User: The target is a transposase IS200-like domain-containing protein.

Target sequence: MIRNEFNSRKSIRLKGYDYSNPWWYYVTICVKEHRCHLGRVSKDKVELSTCGLIAKQFWEEIPKHFPDTEIDYFVVMPNHIHGIIIINESRDVIYNVPTKENYFSDISPNKRSLSVIIRTYKAAVTRECHKNENKEFQWQRNYYDRIIRNEKELFHIRKYILQNPLKWEFEKQFPINIEL

Starting minibinder: SEELKEKFLKKVEELYNHIKREFGGESEEIEEFIDALKELIDLIKNGAPKEEILKAMQKVVLKVPYVEYKIAADEEAQDLYNEVLKDAIEYFQ

Predicted complex (target, then binder):
């Protein structure tokens, strides 16, 4: 079950859904105030900043910290990251021996939820960005998510993540940047 | 040109109508996106300077990350948005 720790976000969860089964989540995490701390569009591509590279690396490492997860398609944009996180049900978790070396290990796998994963990810990226001379980096509070319900939705979401060429062309020609 | 402006306006109106019909009232972020589309439409219809119209279009694009969890799975919404971007590029060039 996805934790219902609302901080006034407008996330909608489907009623009656069995969140204990493997679920495919489409997730969007935005930088505070639309700031382009993660990179910029240049010459038909996104050139990642140091913070953008950190955000990419830590996203790829989510399954190392949350072994019941997998990563599908994702992309780092100048002012947000979006991608697909798969949360698999774990039935063999030994709850009574938490490890101290893994922030996520202090939480029972049966209590793991998307919100814990995203909060942990956001905090780790912020700490590392601050160590690397971007002390003003902050995420927007909360995140946006959607359960992917079938293969048709998955196809459309993957297509969207791979970026439509027109979206890249518009941002290149008419950049939407807030100076740091 | 006026032809490109009218083409752009028509596509923005199609996107606005689709989003309002399919997602209207679902969240504060969706309402803000709808409002940004409406502001863009009104500026075009009222003959605002091209620079003001561009700023309104950029505001629409800034709102997309907050609503893409809804529109990414909707093929018509994606197609309409892509057409808006195409017409915007042509108009603002």
């Amino acid at each position: 079950m996805i934790r219902n720790e609302f901080n006034s976000r407008k996330s909608i969860r489907l009623k009656g859904y069995d969140y204990s089964n493997p679920w495919w989540y489409y997730v969007t995490i935005c930088v505070k105030e639309h700031r382009c701390h993660l990179g910029r569009v240049s010459k038909d591509k996104v050139e990642l900043s140091t913070c953008g590279l950190i955000a990419k690396q830590f996203w790829e490492e989510i399954p190392k910290h949350f072994p019941d997860t997998e990563i599908d398609y994702f992309v780092v944009m100048p002012n947000h990251i979006h991608g697909i996180i798969i949360i698999n049900e774990s039935r063999d978790v030994i709850y009574n021996v938490p490890t101290k070396e893994n922030y996520f290990s202090d939480i029972s796998p049966n209590k793991r939820s998307l919100s814990v994963i995203i909060r942990t990810y956001k905090a780790a990226v912020t700490r590392e960005c601050h160590k690397n001379e971007n002390k003003e980096f902050q995420w927007q509070r909360n995140y946006y998510d959607r359960i992917i319900r079938n293969e048709k939705e998955l196809f459309h979401i993957r297509k969207y993540i791979l970026q439509n060429p027109l979206k890249w062309e518009f941002e290149k020609q008419f950049p939407i940047n807030i100076e740091l | 040109s006026e032809e490109l402006k009218e083409k752009f306006l028509k596509k923005v109106e199609e996107l606005y109508n689709h989003i309002k019909r399919e997602f209207g009232g679902e969240s504060e972020e969706i309402e803000e996106f709808i409002d940004a589309l409406k502001e863009l439409i009104d500026l075009i219809k009222n003959g605002a300077p091209k620079e003001e119209i561009l700023k309104a279009m950029q505001k629409v694009v800034l709102k997309v990350p907050y609503v893409e969890y809804k529109i990414a799975a909707d093929e018509e919404a994606q197609d309409l948005y892509n057409e808006v971007l195409k017409d915007a590029i042509e108009y603002f060039q």

All structures and binding outcomes here are predictions, with no experimental measurement behind them.

What does P65T+E68S do to the binder?

Reply: Both positions lie in helix 3. P65 rests on target H80, while E68 hydrogen-bonds to target Y26, H82 and Y160. The variant is a far better predicted binder and becomes the baseline. T65 keeps the H80 contact, and S68 hydrogen-bonds to target Y26 and T28 while touching Y160. Serine may fit this site more easily, and removing proline may help the helix, but their contributions cannot be separated.

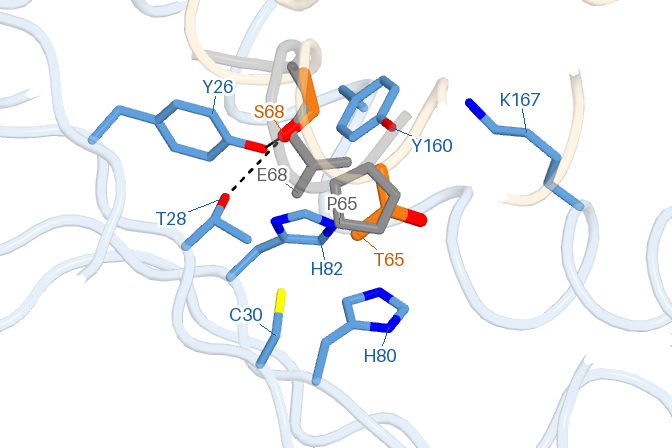
E68S and P65T, with old side chains gray, new ones orange and target residues, including Y26, T28, H80 and Y160, blue. Throughout, dashed lines are the polar contacts of just the one model drawn; the description keeps to bonds found in a majority of the models.

User: What about S68K+Y81D?

Reply: This replaces that serine along with Y81 in helix 4, which hydrogen-bonds to target E171. Computed binding drops sharply, and no reliable bound arrangement emerges. Lysine is probably too long for the serine's site, and aspartate may repel E171.

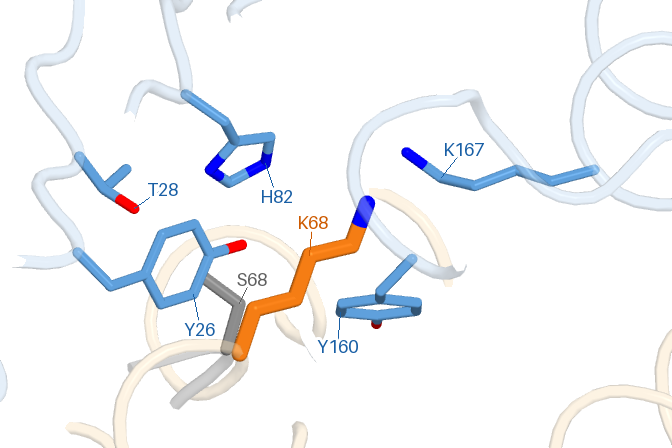
S68K near target Y26, T28, H82 and Y160.

User: And S68M+Y69Q?

Reply: S68 changes together with its neighbor Y69, which lies against target Y26, Y144, D145 and R146. The calculation strongly disfavors the pair and cannot place the binder with confidence. Methionine cannot reproduce serine's hydrogen bonds and glutamine lacks a ring, so either could be responsible.

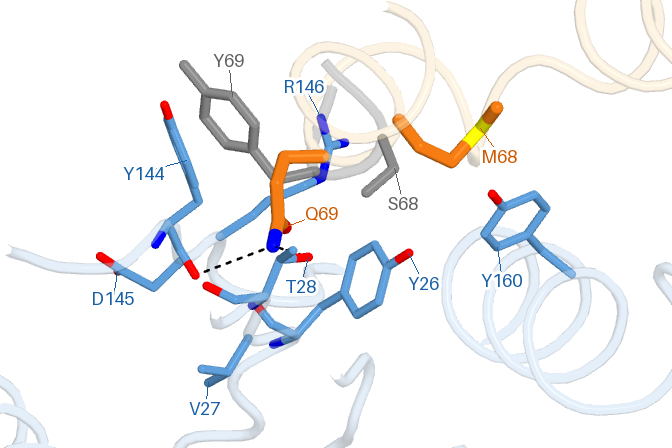
Y69Q and S68M beside target Y26, T28, Y144 and R146.

User: How does L62A+L85F fare?

Reply: L62 in helix 3 touches target H34 and I176, and L85 in helix 4 touches target F170, E171 and F174. The variant ranks lower. A62 only grazes I176, while F85 shifts to target L166, K167 and F170. Lost packing at position 62 is one plausible cost.

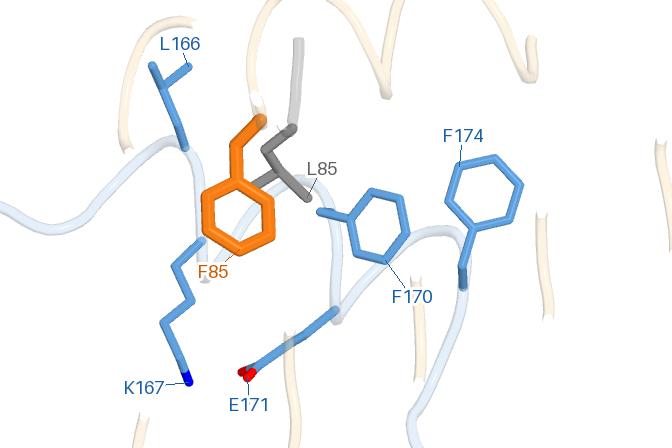
L85F among target L166, K167, F170, E171 and F174.

User: What happens with E28N+A72R?

Reply: Binder E28, in helix 2, has no lasting target contact, whereas A72 in helix 3 nestles among target Y26, I157 and Y160. This is a much poorer predicted binder, with no dependable docking. Crowding by arginine seems the likelier cause, though it is not tested alone.

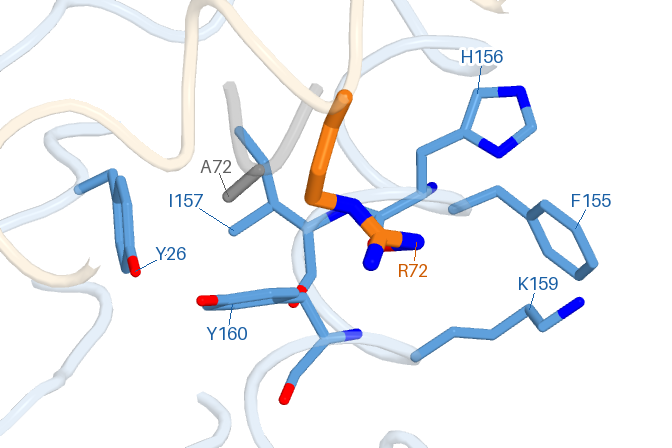
A72R with target Y26, I157 and Y160.

User: What does L15F do?

Reply: L15, in helix 1, makes no consistent contact with the target. Computed binding goes up, and the mutation joins the baseline. F15 also stays off the target, but binder A72 gains a backbone hydrogen bond with target I157, and binder A73 meets target R146. Meanwhile, binder V61 leaves target I176, and binder K70 approaches the like-charged R146. Phenylalanine may adjust the binder's internal packing, although no direct contact explains the gain.

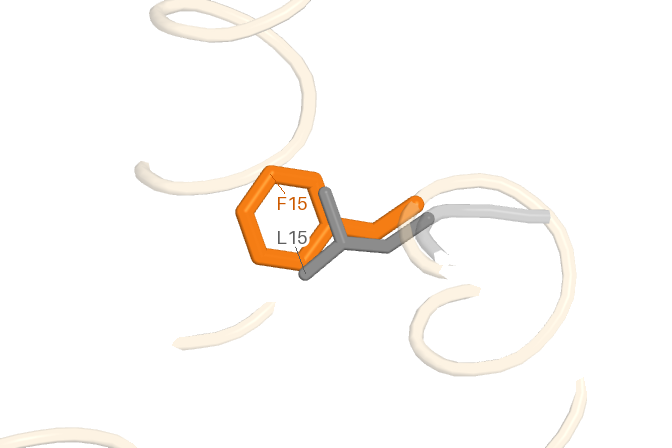
L15F, with no target residue near enough to draw.

User: How about A72R+A73Y+I89A?

Reply: A72 occupies the niche by target Y26, A73 touches target R146, E153 and I157, and I89 in helix 4 meets target E169 and F170. The variant ranks far lower, and its placement is uncertain. Large side chains at the alanine positions may hold helix 3 away, while A89 offers less nonpolar surface.

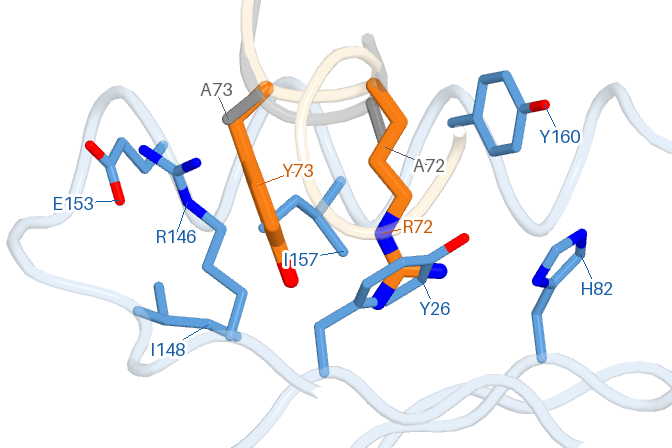
A72R and A73Y laid onto the earlier design's pose, near target Y26, R146, E153, I157 and Y160.

User: And Q93I?

Reply: Q93, the binder's terminal residue, just brushes target Q173 and F174. The mutation is predicted to destabilize the complex. I93 packs against both, but binder Q58, L62 and Y66 lose interactions with target F174, I176 and Q140, respectively. Closer contact at the tip may come at the expense of helix 3.

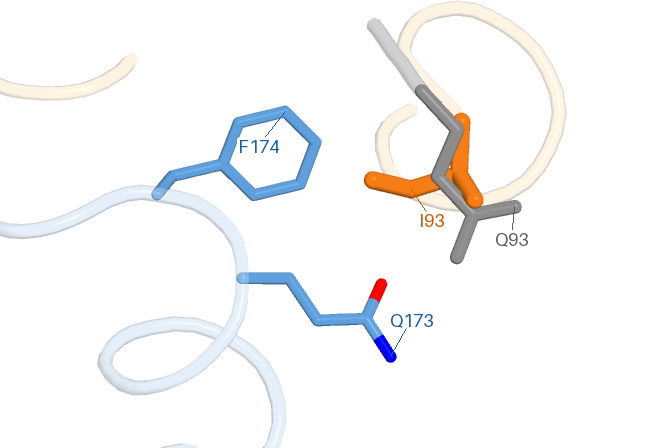
Q93I next to target Q173 and F174.

User: What is the effect of Y66D?

Reply: Y66 in helix 3 lies against target C30, H34, Q140 and Y144, hydrogen-bonding to H34 and Q140. Computed binding goes down. D66 retains only the H34 hydrogen bond and the Y144 contact, suggesting that tyrosine's reach and broad ring help span this patch.

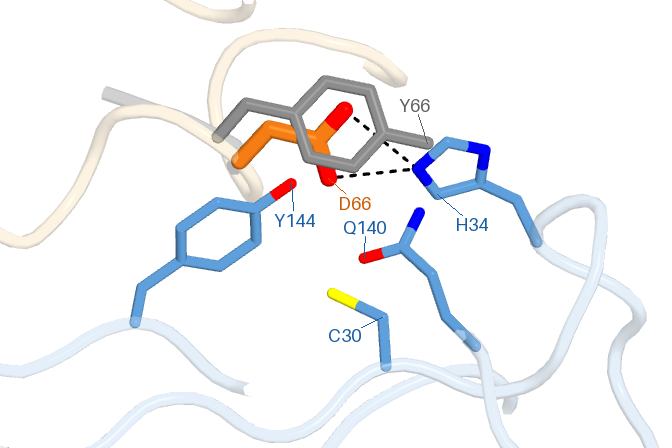
Y66D among target C30, H34, Q140 and Y144.

User: How does V61I+I89L compare?

Reply: V61 in helix 3 touches target F170 and E171, and I89 touches target E169 and F170. The pair is disfavored by the calculation. I61 now meets target E171 and F174, and L89 meets target F170, Q173 and F174, while binder L54, M57 and Q58 all lose F170. These conservative changes seem to rearrange the packing, but the contacts alone do not settle why that costs.

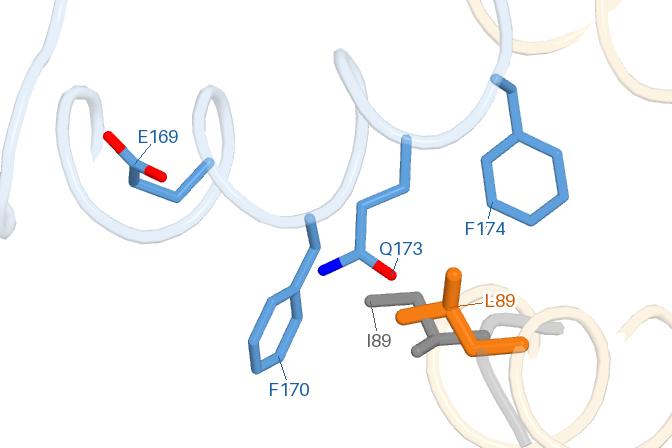
I89L beside target E169, F170, Q173 and F174.

User: What about E29F+A73N+E75R?

Reply: E29 in helix 2 grazes target Y144, A73 sits against target R146, E153 and I157, and E75 in helix 4 touches target H156. Computed binding falls steeply, leaving no trustworthy model of the complex. Asparagine may crowd the alanine's site, or arginine may repel nearby target K159, but the cause is unresolved.

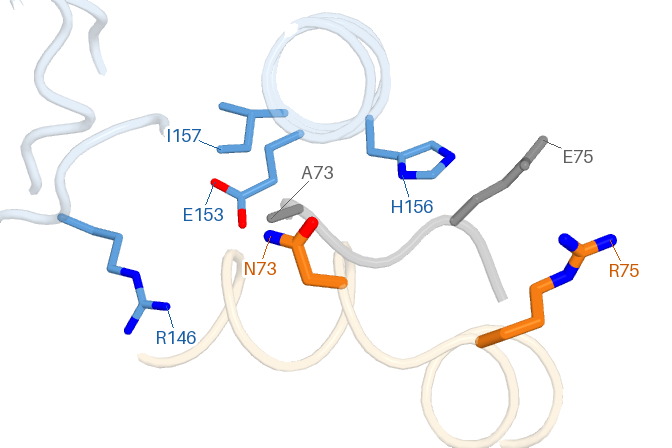
A73N and E75R near target R146, E153, H156 and I157.

User: And Q58E+A73S+E75D?

Reply: Besides A73 and E75, this alters Q58 in helix 3, which touches target F170 and I176 and hydrogen-bonds to the target backbone at F174 and P175. The result is a poorer predicted binder. S73 gains a hydrogen bond to target R146 and D75 a salt bridge to target K159, but E58 rests on F174 and I176 without the backbone bonds. Glutamate cannot donate hydrogen bonds as glutamine does, which may outweigh the gains.

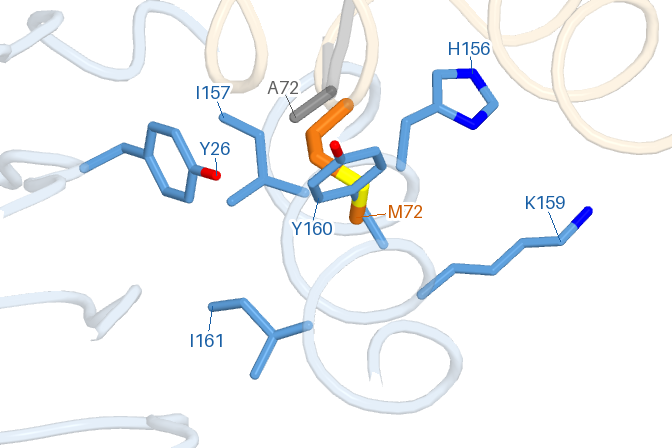
A73S and E75D with target R146, E153, H156 and K159.

User: What does E75Q+L85Y+F92L do?

Reply: All are in helix 4, where E75 touches target H156, L85 target K167 and F170, and F92 target F170 and F174. The variant ranks below the baseline. Q75 hydrogen-bonds to H156 and Y85 to the target backbone at K167, E169 and F170, yet L92 loses F174 and binder A88 loses F170. The added polar bonds may not repay the lost nonpolar packing.

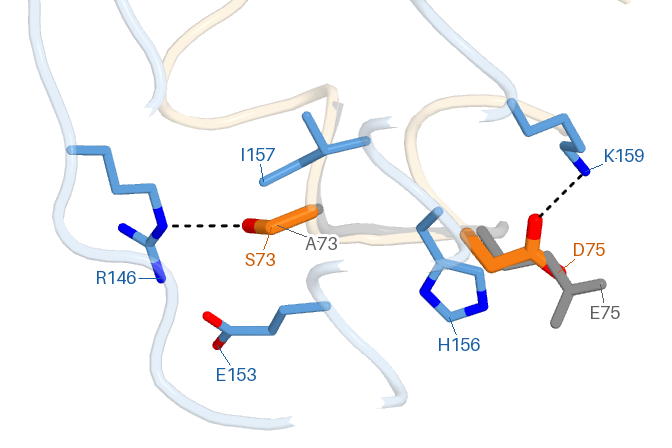
A73S and E75D with target R146, E153, H156 and K159.

User: The sequence of variants needs a correction: A72M+L85D comes directly after E29F+A73N+E75R, ahead of Q58E+A73S+E75D and E75Q+L85Y+F92L. How does it fare against that same baseline?

Reply: A72 fits among target Y26, I157 and Y160, and L85 leans on target K167 and F170. The pair is predicted to destabilize the complex severely, with no reliable binding position. Methionine may overfill the alanine's niche, and aspartate puts a charge beside a nonpolar ring. The loss is larger than for the variant carrying L85Y.

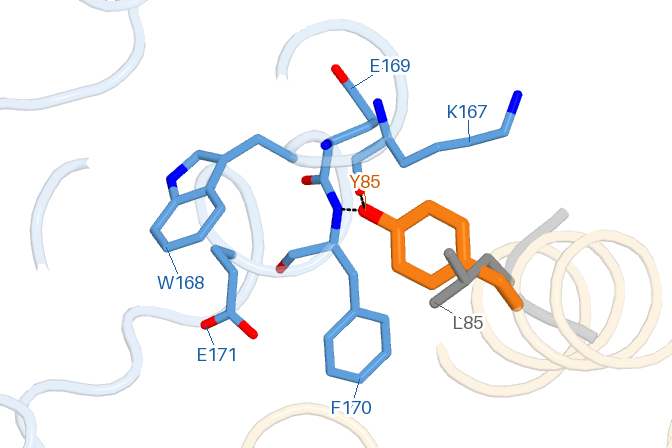
L85Y beside target K167, E169 and F170.

User: How about L62I+Y69H+K70Y?

Reply: In helix 3, L62 touches target H34 and I176, Y69 lies on target Y26, Y144 and R146, and K70 sits near the positive R146. The calculation favors this variant, making it the baseline. I62 keeps both contacts, H69 meets target Y26, Y144 and D145 and retains its backbone bond to R146, and Y70 merely brushes R146. Binder M57 and Q58 shift from target F170 to F174, and binder Y81 hydrogen-bonds to target E171. Relief of charge repulsion is plausible, though no mutation is isolated.

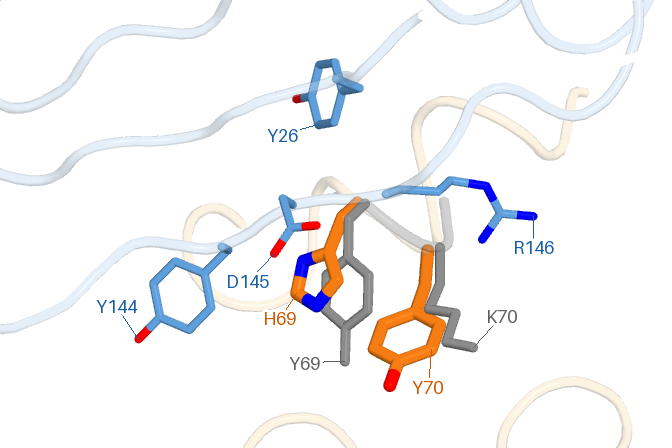
Y69H and K70Y near target Y26, Y144, D145 and R146.

User: And A73R+L85F?

Reply: A73 touches target R146, E153 and I157, and L85 now rests on target E171 and F174. The variant ranks far lower. R73 brings its positive charge close to R146, binder H69 loses its backbone bond to that residue, and F85 moves to target L166, K167 and F170. Repulsion and altered packing may both contribute.

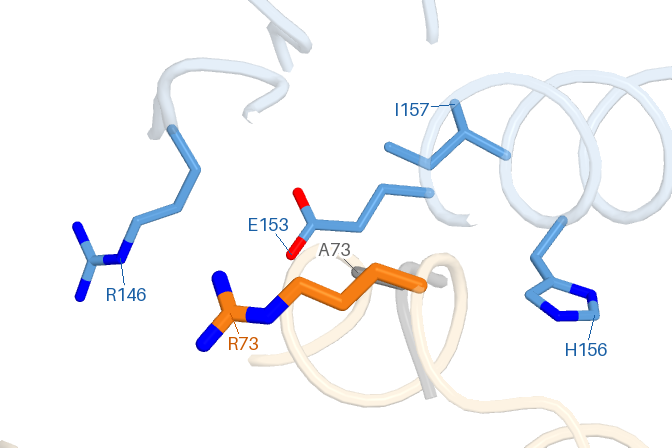
A73R among target R146, E153, H156 and I157.

User: Which design is best overall, and what does this target want?

Reply: The best carries L15F+L62I+P65T+E68S+Y69H+K70Y. It is a far better predicted binder than the start, with a confidently modelled interface.

Final sequence: SEELKEKFLKKVEEFYNHIKREFGGESEEIEEFIDALKELIDLIKNGAPKEEILKAMQKVVIKVTYVSHYIAADEEAQDLYNEVLKDAIEYFQ

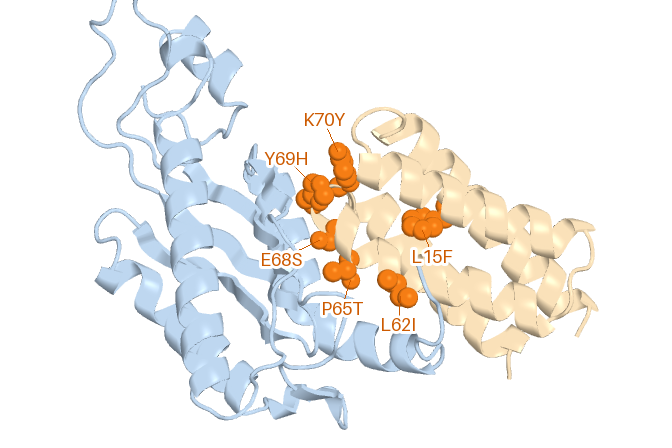
The whole final complex, with the target pale blue, the binder pale orange and side chains that differ from the start as orange spheres.

The predictions favor an interface carried by binder helices 3 and 4. In helix 3, they favor a small hydrogen-bonding residue at 68 facing target Y26 and T28, with threonine at 65 against target H80. Tyrosine suits 66, a ring suits 69 near target Y144, and alanines suit 72 and 73 against target I157. An uncharged residue at 70 may help, and phenylalanine is favored at 15, away from the interface.

Along target F170, F174 and I176, the predictions favor keeping nonpolar side chains at binder 54, 57, 62, 85, 89 and 92, together with glutamine at 58. They argue against bulk at 68, 72 or 73, aspartate at 66 or 85, positive charge near target R146, and trading established packing for extra polar bonds. Most of these preferences come from combined mutations, so they are less certain than those at 15 and 66.